Mutating an antibody against an acyl carrier protein

The binder covers a helical face and its neighbouring loops on the acyl carrier protein of Nocardia terpenica, a surface that mixes hydrophobic and charged side chains. All structures and outcomes here are computed predictions, plausible but never checked by experiment.

Target sequence: MNESTAADLHAQVRKIVAAVLDIDETELTDESSFIDDFDADSLQVIEMFSRFEKFLGVKVPNEDEVEMDNLPQAYALVAAHRHEVVNA

Starting antibody Fv: VH: EVQLVESGGGLIQPGGSLRLSCAASGFTFSDNYMSWVRQAPGKGLEWVSVIGSEDNTFYADSVKGRFTISRDNSKNTLYLQMSSLRAEDTAVYYCARIGKNDESYWGQGTMVTVSS VL: DIQMTQSPFTLSASVGDRVTITCRASQSIRKNLNWYQQKPGKAPKLLIYAASNLASGVPSRFSGSESGTDFTLTISSLQPEDFATYYCQQIRSLPWTFGQGTKVEIK

Here is the predicted structure of the unmutated complex.
Amino acid sequence: MNESTAADLHAQVRKIVAAVLDIDETELTDESSFIDDFDADSLQVIEMFSRFEKFLGVKVPNEDEVEMDNLPQAYALVAAHRHEVVNA
Amino acid sequence: EVQLVESGGGLIQPGGSLRLSCAASGFTFSDNYMSWVRQAPGKGLEWVSVIGSEDNTFYADSVKGRFTISRDNSKNTLYLQMSSLRAEDTAVYYCARIGKNDESYWGQGTMVTVSS
Amino acid sequence: DIQMTQSPFTLSASVGDRVTITCRASQSIRKNLNWYQQKPGKAPKLLIYAASNLASGVPSRFSGSESGTDFTLTISSLQPEDFATYYCQQIRSLPWTFGQGTKVEIK
């Protein structure tokens, strides 16, 4: 009972990241650095984690030392910590 | 108009506990991260804690394990539960929304004095 | 942790003077720096966000600039209401850290 595919999960991650950074999704590539290309800060990273939990069922590691600066890192984080949704 | 109003400060002995409150208005409280920043008398500003919109929490090392940040979105209120208080916790405590944009808001602060 | 080294700690100036306050970050923070003004008994007030953007309602005599890890707050012509303490803050990484403050005093 899989409610999403890997491609669908990646699309949702990209949408969340673009919204938090206040940019168009087309500005994001796998080579984009959130810090270097879009000047991301700790507040924006906190917000990304909050939305991953809310919308993707991810149990984000509860510490500010988790490194996430590009889409491949975000995909890996979400995939590694996603929980099967039991209740909506 | 955005307002942040702190309360709950006072004089407490070392080892004691105290709960600070921050009443918020004028913005969508539930969608925002909120923080506490403190300032010891005659000293600079020190970040204490921040809470995100999904109640994820972060703490300065100096207070980790002793302070708990929380929020009640139904009351638009931010809290700081302080325990095992020490003399070095003596400060004015500000409730703040801090960001990289023009939307930075601070309350007027509440004084906590930890003294024998 | 990222350390913010602010200088000078105290600055004496007259109305009309050009005032310059600096902060140096111990590592790159890009533009993740806020400047605040604080008057005695009051909360900090945002002056500059993202290193160089003037906050709403702040007079144009205030400006911010950066070069590498060096950040500068400038008051082009000091006014009586500008005697206060000024702080920089980095928001690149937790723990968020502030400079130690610059008290601008009347000469």

Binder residues are marked HC (heavy chain) or LC (light chain) and numbered sequentially along each chain. Each mutant is compared with the parent sequence, the best design up to that point.

1. Q: What happens to binding in the HC Y33I mutant? A: It likely goes up, and by a lot. The starting antibody has no dependable pose, whereas the mutant settles with HC I33, in CDR-H1, against target L43 and I46. A compact aliphatic side chain probably fits this hydrophobic patch better than a bulky, polar-tipped tyrosine. This mutant becomes the parent sequence.

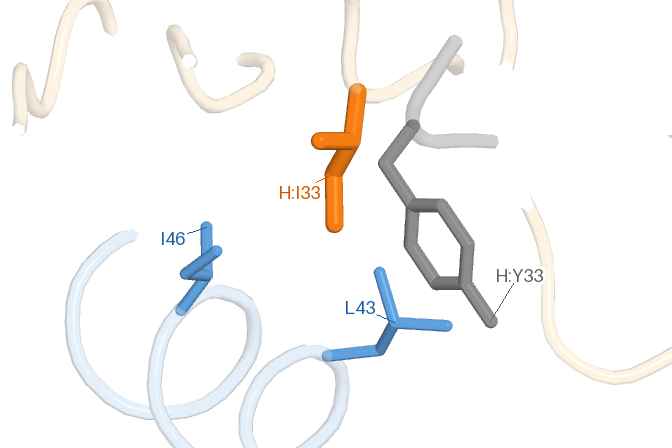
HC Y33I beside target L43 and I46, with the old side chain gray, the new one orange and target residues blue. Each close-up shows one of several predicted models, with close polar atoms joined by dashes; a bond that most other predictions lack is treated as absent in the text.

2. Q: Is the LC N32K mutant likely to gain or lose affinity? A: Likely neither. In CDR-L1, the asparagine only grazes target D39 and D41. The lysine forms salt bridges with both, and LC R30 gains one with target D36. The cost of stripping water from these charges may cancel their attraction. The swap is not kept.

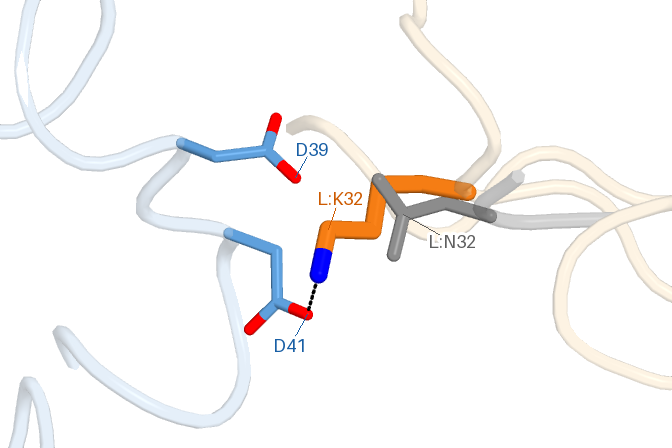
LC N32K with target D39 and D41.

3. Q: Real talk, is LC R30S with LC R92K bad news for binding? A: No, good news: predicted binding rises. In CDR-L1, serine replaces the arginine's salt bridge to target D39 with a hydrogen bond. In CDR-L3, lysine keeps its predecessor's salt bridge to D39 and hydrogen bonds to the target backbone at A40 and S42, and also leans on D41. Slimmer side chains may crowd this acidic loop less, though neither swap is tested alone. Both are carried forward.

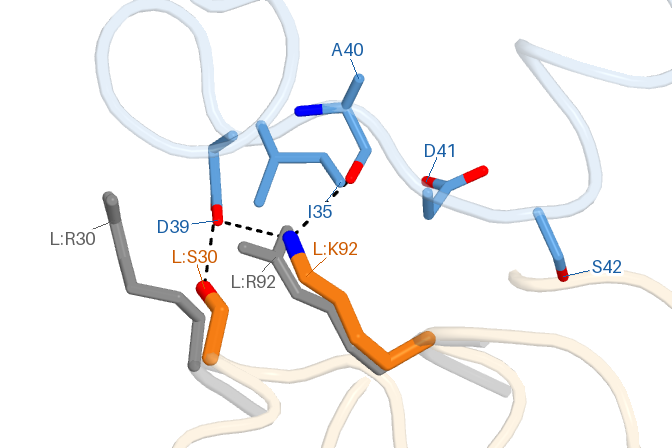
LC R92K and LC R30S near target D39, A40, D41 and S42.

4. Q: Would one expect HC I98L with LC I91V to bind less well than the parent sequence? A: Yes, binding is predicted to be much weaker. The CDR-H3 leucine presses on target L43, which isoleucine only brushed, and the CDR-L3 valine still bonds to target S42 through its backbone. LC K92 also reaches target I35. However, HC K100 loses target D41 and L43, and HC N56 leaves target F49. These small changes in shape may unsettle neighbouring loops. Both swaps are dropped.

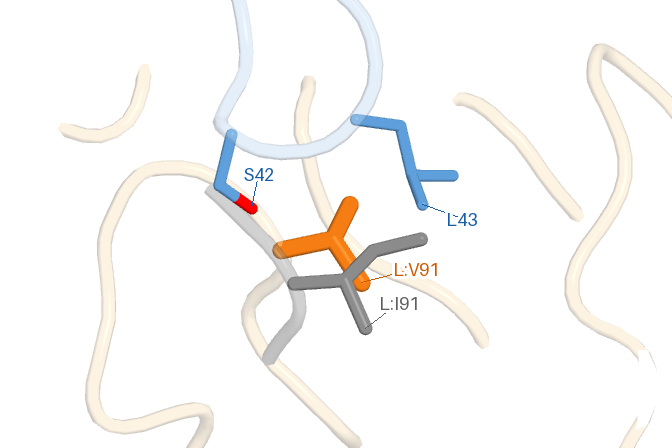
LC I91V beside target S42 and L43.

5. Q: Is binding enhanced by HC G52R with LC I91F? A: No, it is predicted to be greatly diminished. Where the CDR-H2 glycine skimmed target I46 and S50, arginine rests on both and pairs with E47. LC F91 keeps backbone bonding to target S42. HC D55 gains a salt bridge to target K59 but nears the like-charged E53, and HC E54 comes away from target S50, E53 and K54. The added bulk may displace CDR-H2. Neither swap stays.

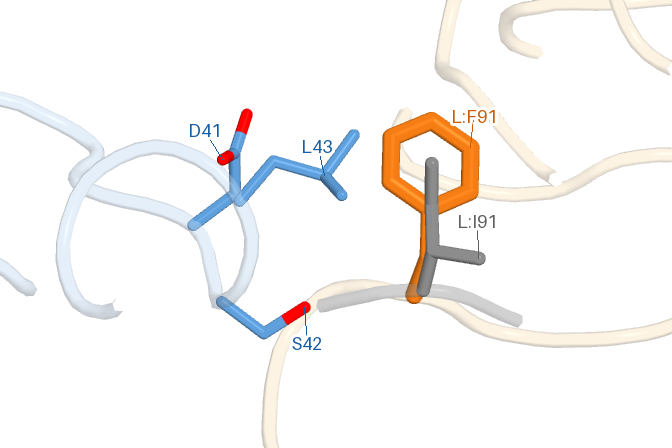
LC I91F near target D41, S42 and L43.

6. Q: What happens to binding in the HC E54L mutant? A: It likely goes down sharply. This CDR-H2 glutamate lies against target S50, E53 and K54, despite sharing E53's charge. Leucine removes that repulsion and still touches S50 and K54, but loses E53. The contacts do not fully explain the drop; perhaps this polar site, with K54 nearby, suits an acid better than a hydrocarbon. The glutamate remains.

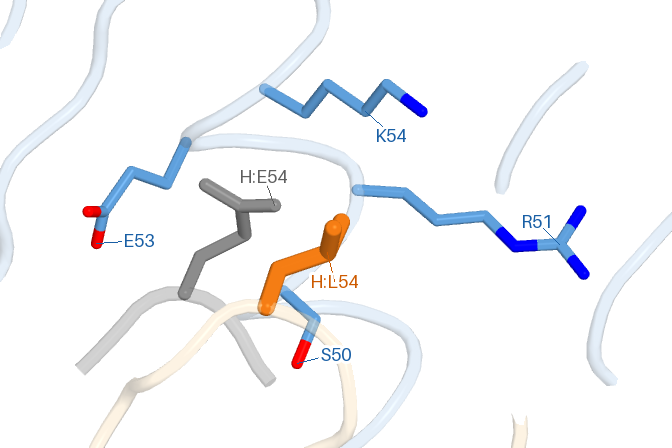
HC E54L with target S50, E53 and K54.

7. Q: Is HC V50W with HC K100Y likely to gain or lose affinity? A: Likely to lose a great deal, and the model finds no reliable pose. In the parent sequence, HC V50 in CDR-H2 meets target I46, while HC K100 in CDR-H3 touches L43 and forms a salt bridge with D41. Tryptophan may be too large, and tyrosine cannot supply the charge, so either could be responsible. The mutant is set aside.

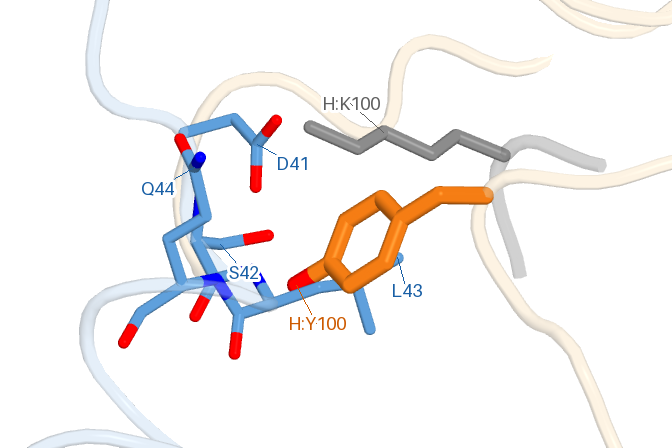
HC K100Y laid onto the parent's pose, near target D41, S42, L43 and Q44.

8. Q: Is HC I33R with HC S53D bad news for binding? A: Yes, predicted binding suffers badly, and the placement becomes uncertain. Arginine puts a charge where isoleucine sat against hydrophobic target L43 and I46. Aspartate replaces a CDR-H2 serine that shared a backbone hydrogen bond with target S50, adding acid to an already acidic neighbourhood. Both are plausible causes, and both are discarded.

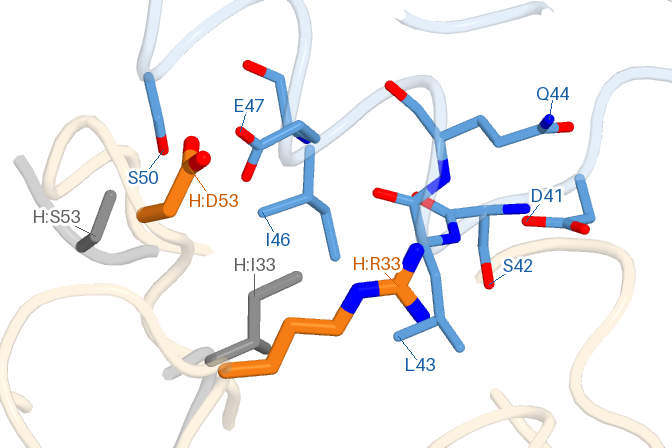
HC I33R and HC S53D laid onto the parent's pose, near target L43, I46, E47 and S50.

9. Q: Would one expect HC F58H with LC S93I to bind less well than the parent sequence? A: No, comparable binding is predicted. The CDR-H2 phenylalanine lies against target I46 and F49. Histidine instead meets target E63 and D64, hydrogen bonding to the latter, so polar contact may make up for lost hydrophobic contact. Position 93 in CDR-L3 only grazes target S42 as either residue. The parent sequence stands.

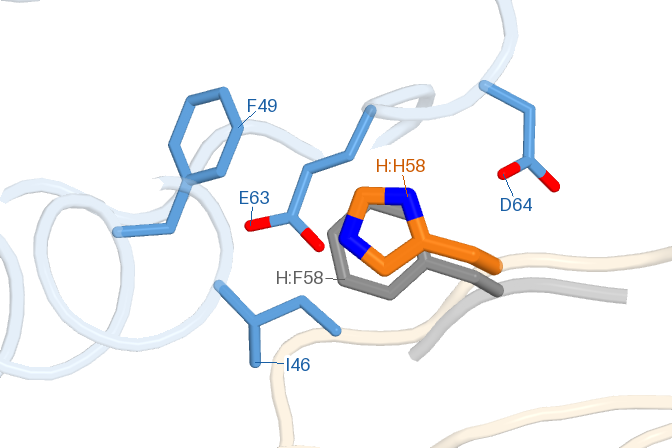
HC F58H with target I46, F49, E63 and D64.

10. Q: Is binding enhanced by HC D55S with HC T57S? A: Yes, it is predicted to be enhanced. Neither original CDR-H2 residue holds a lasting contact with the target. HC S55 now hydrogen bonds to target E53 through both backbone and side chain, and HC S57 brushes target N62, although HC K64 loses a salt bridge to target D64. Trading an acid for a hydroxyl beside E53 is a plausible reason, but the swaps are only tested together. Both join the parent sequence.

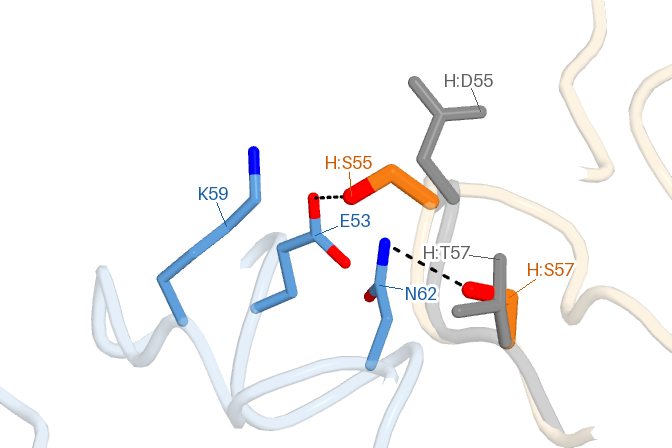
HC D55S and HC T57S with target E53, K59 and N62.

11. Q: What happens to binding with HC S55I and LC W96E? A: It likely falls steeply. Isoleucine keeps the backbone hydrogen bond to target E53 but has no hydroxyl to add to it. In CDR-L3, glutamate bonds to target S42 as tryptophan did, but no longer covers L43, which HC K100 also leaves. LC L94 gains contact with S42, and HC E54 moves away from E53's charge, apparently without making up the loss. Neither swap is kept.

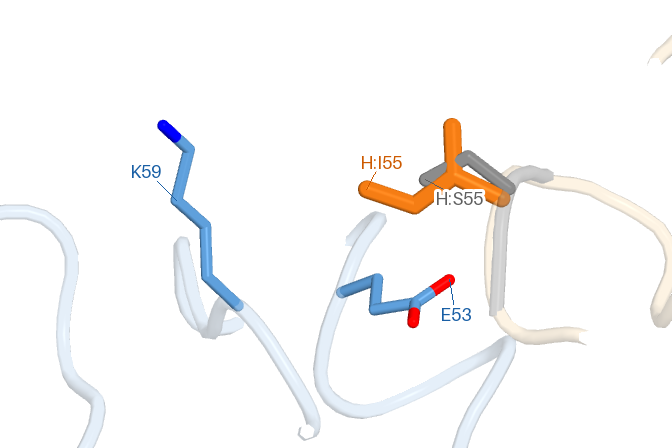
HC S55I near target E53 and K59.

12. Q: Is HC V50K with LC S30D likely to gain or lose affinity? A: Likely to lose heavily, with no trustworthy pose remaining. Lysine brings a charge to the spot where valine touched hydrophobic target I46. Aspartate replaces the serine that hydrogen bonded to target D39, and would probably repel that acid. Either mismatch could account for the result. Both swaps are rejected.

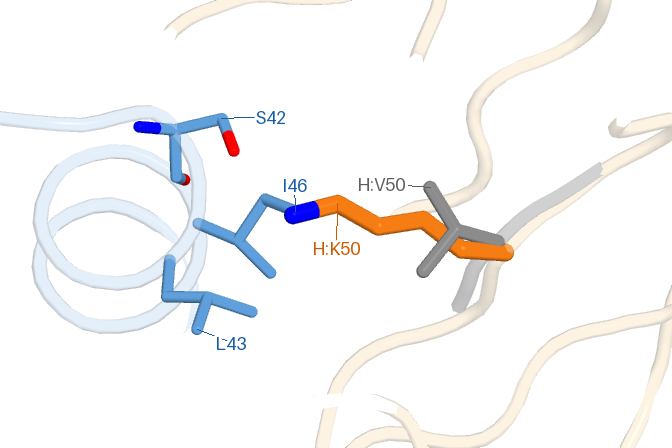
HC V50K laid onto the parent's pose, near target S42, L43 and I46.

13. Q: Is HC I33L with HC G99Q bad news for binding? A: No, the prediction is neutral. Leucine nestles against target L43 and I46 just as isoleucine does, suggesting that the patch accepts either medium-sized aliphatic residue. In CDR-H3, glutamine makes only the same glancing contact with L43 as glycine. The parent sequence is unchanged.

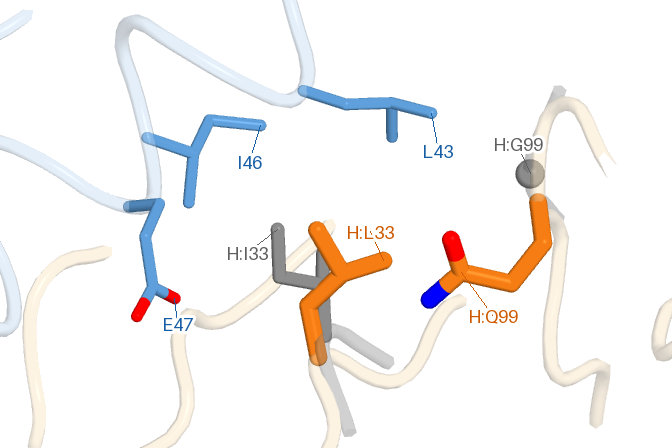
HC I33L and HC G99Q with target L43, I46 and E47.

14. Q: Would one expect HC G52T with LC W96A to bind less well than the parent sequence? A: Yes, predicted binding is far weaker. Threonine fills out glycine's slight contact with target I46 and S50 and hydrogen bonds to S50, but alanine gives up tryptophan's hold on target S42 and L43. The binder shifts: HC I33 and HC V50 leave target I46, HC S53 leaves S50, and HC I33 and HC S53 engage E47. Added bulk in CDR-H2 or the missing ring could drive this slide. The mutant goes no further.

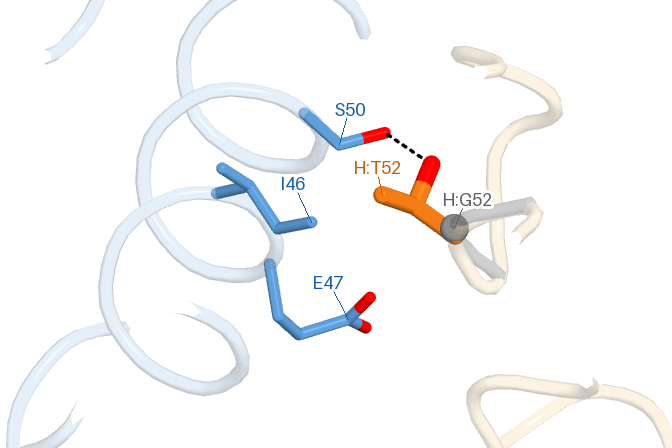
HC G52T with target I46, E47 and S50, the old binder laid onto the new pose.

15. Q: Is binding enhanced by HC S53P with HC Y59E? A: No, it is predicted to be essentially unaltered. Proline sits against target S50 without the serine's backbone hydrogen bond, but HC E54 makes one to S50, which may compensate. Further along CDR-H2, glutamate loses tyrosine's contact with target N62 at little apparent cost. Neither swap is adopted.

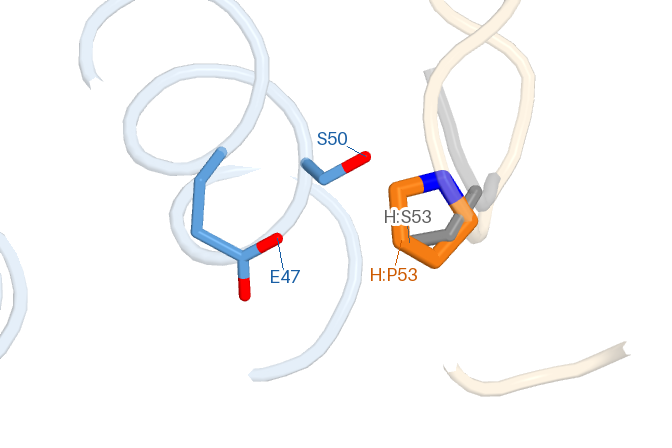
HC S53P with target E47 and S50.

The best design overall is mutant 10, which carries HC Y33I, D55S and T57S with LC R30S and R92K. It has a confidently modelled interface and is predicted to bind far better than the starting antibody.

Final sequence: VH: EVQLVESGGGLIQPGGSLRLSCAASGFTFSDNIMSWVRQAPGKGLEWVSVIGSESNSFYADSVKGRFTISRDNSKNTLYLQMSSLRAEDTAVYYCARIGKNDESYWGQGTMVTVSS VL: DIQMTQSPFTLSASVGDRVTITCRASQSISKNLNWYQQKPGKAPKLLIYAASNLASGVPSRFSGSESGTDFTLTISSLQPEDFATYYCQQIKSLPWTFGQGTKVEIK

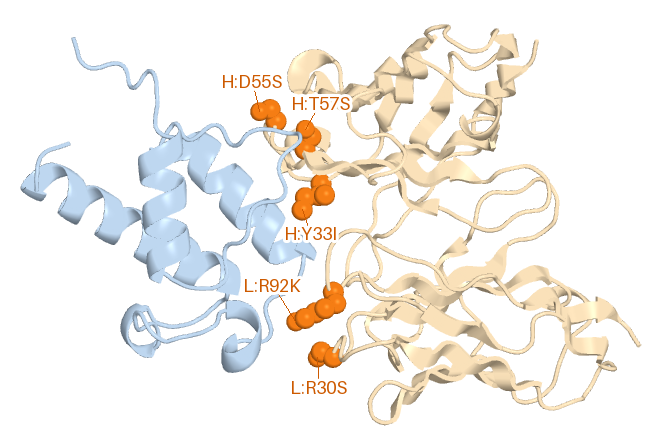
The final complex, with the target pale blue, the binder pale orange and side chains that differ from the start as orange spheres.

At the hydrophobic patch of target L43 and I46, the predictions favor isoleucine or leucine at HC 33, supported by HC V50 and LC W96. HC F58 extends the cover to target F49, though histidine appears tolerable there.

Along the acidic loop from target D39 to S42, they favor lysines at LC 92 and HC 100, serine at LC 30, and backbone hydrogen bonds from CDR-L3. Around target S50, E53 and K54, they favor glutamate at HC 54 and a small hydrogen-bonding residue, serine, at HC 55.

The predictions argue against leucine at HC 54 and find no benefit in an extra lysine at LC 32. On the less certain evidence of paired swaps, they also favor avoiding charge or large rings at HC 33 and HC 50, an acid facing target D39, anything larger than glycine at HC 52, and replacement of LC I91 or LC W96.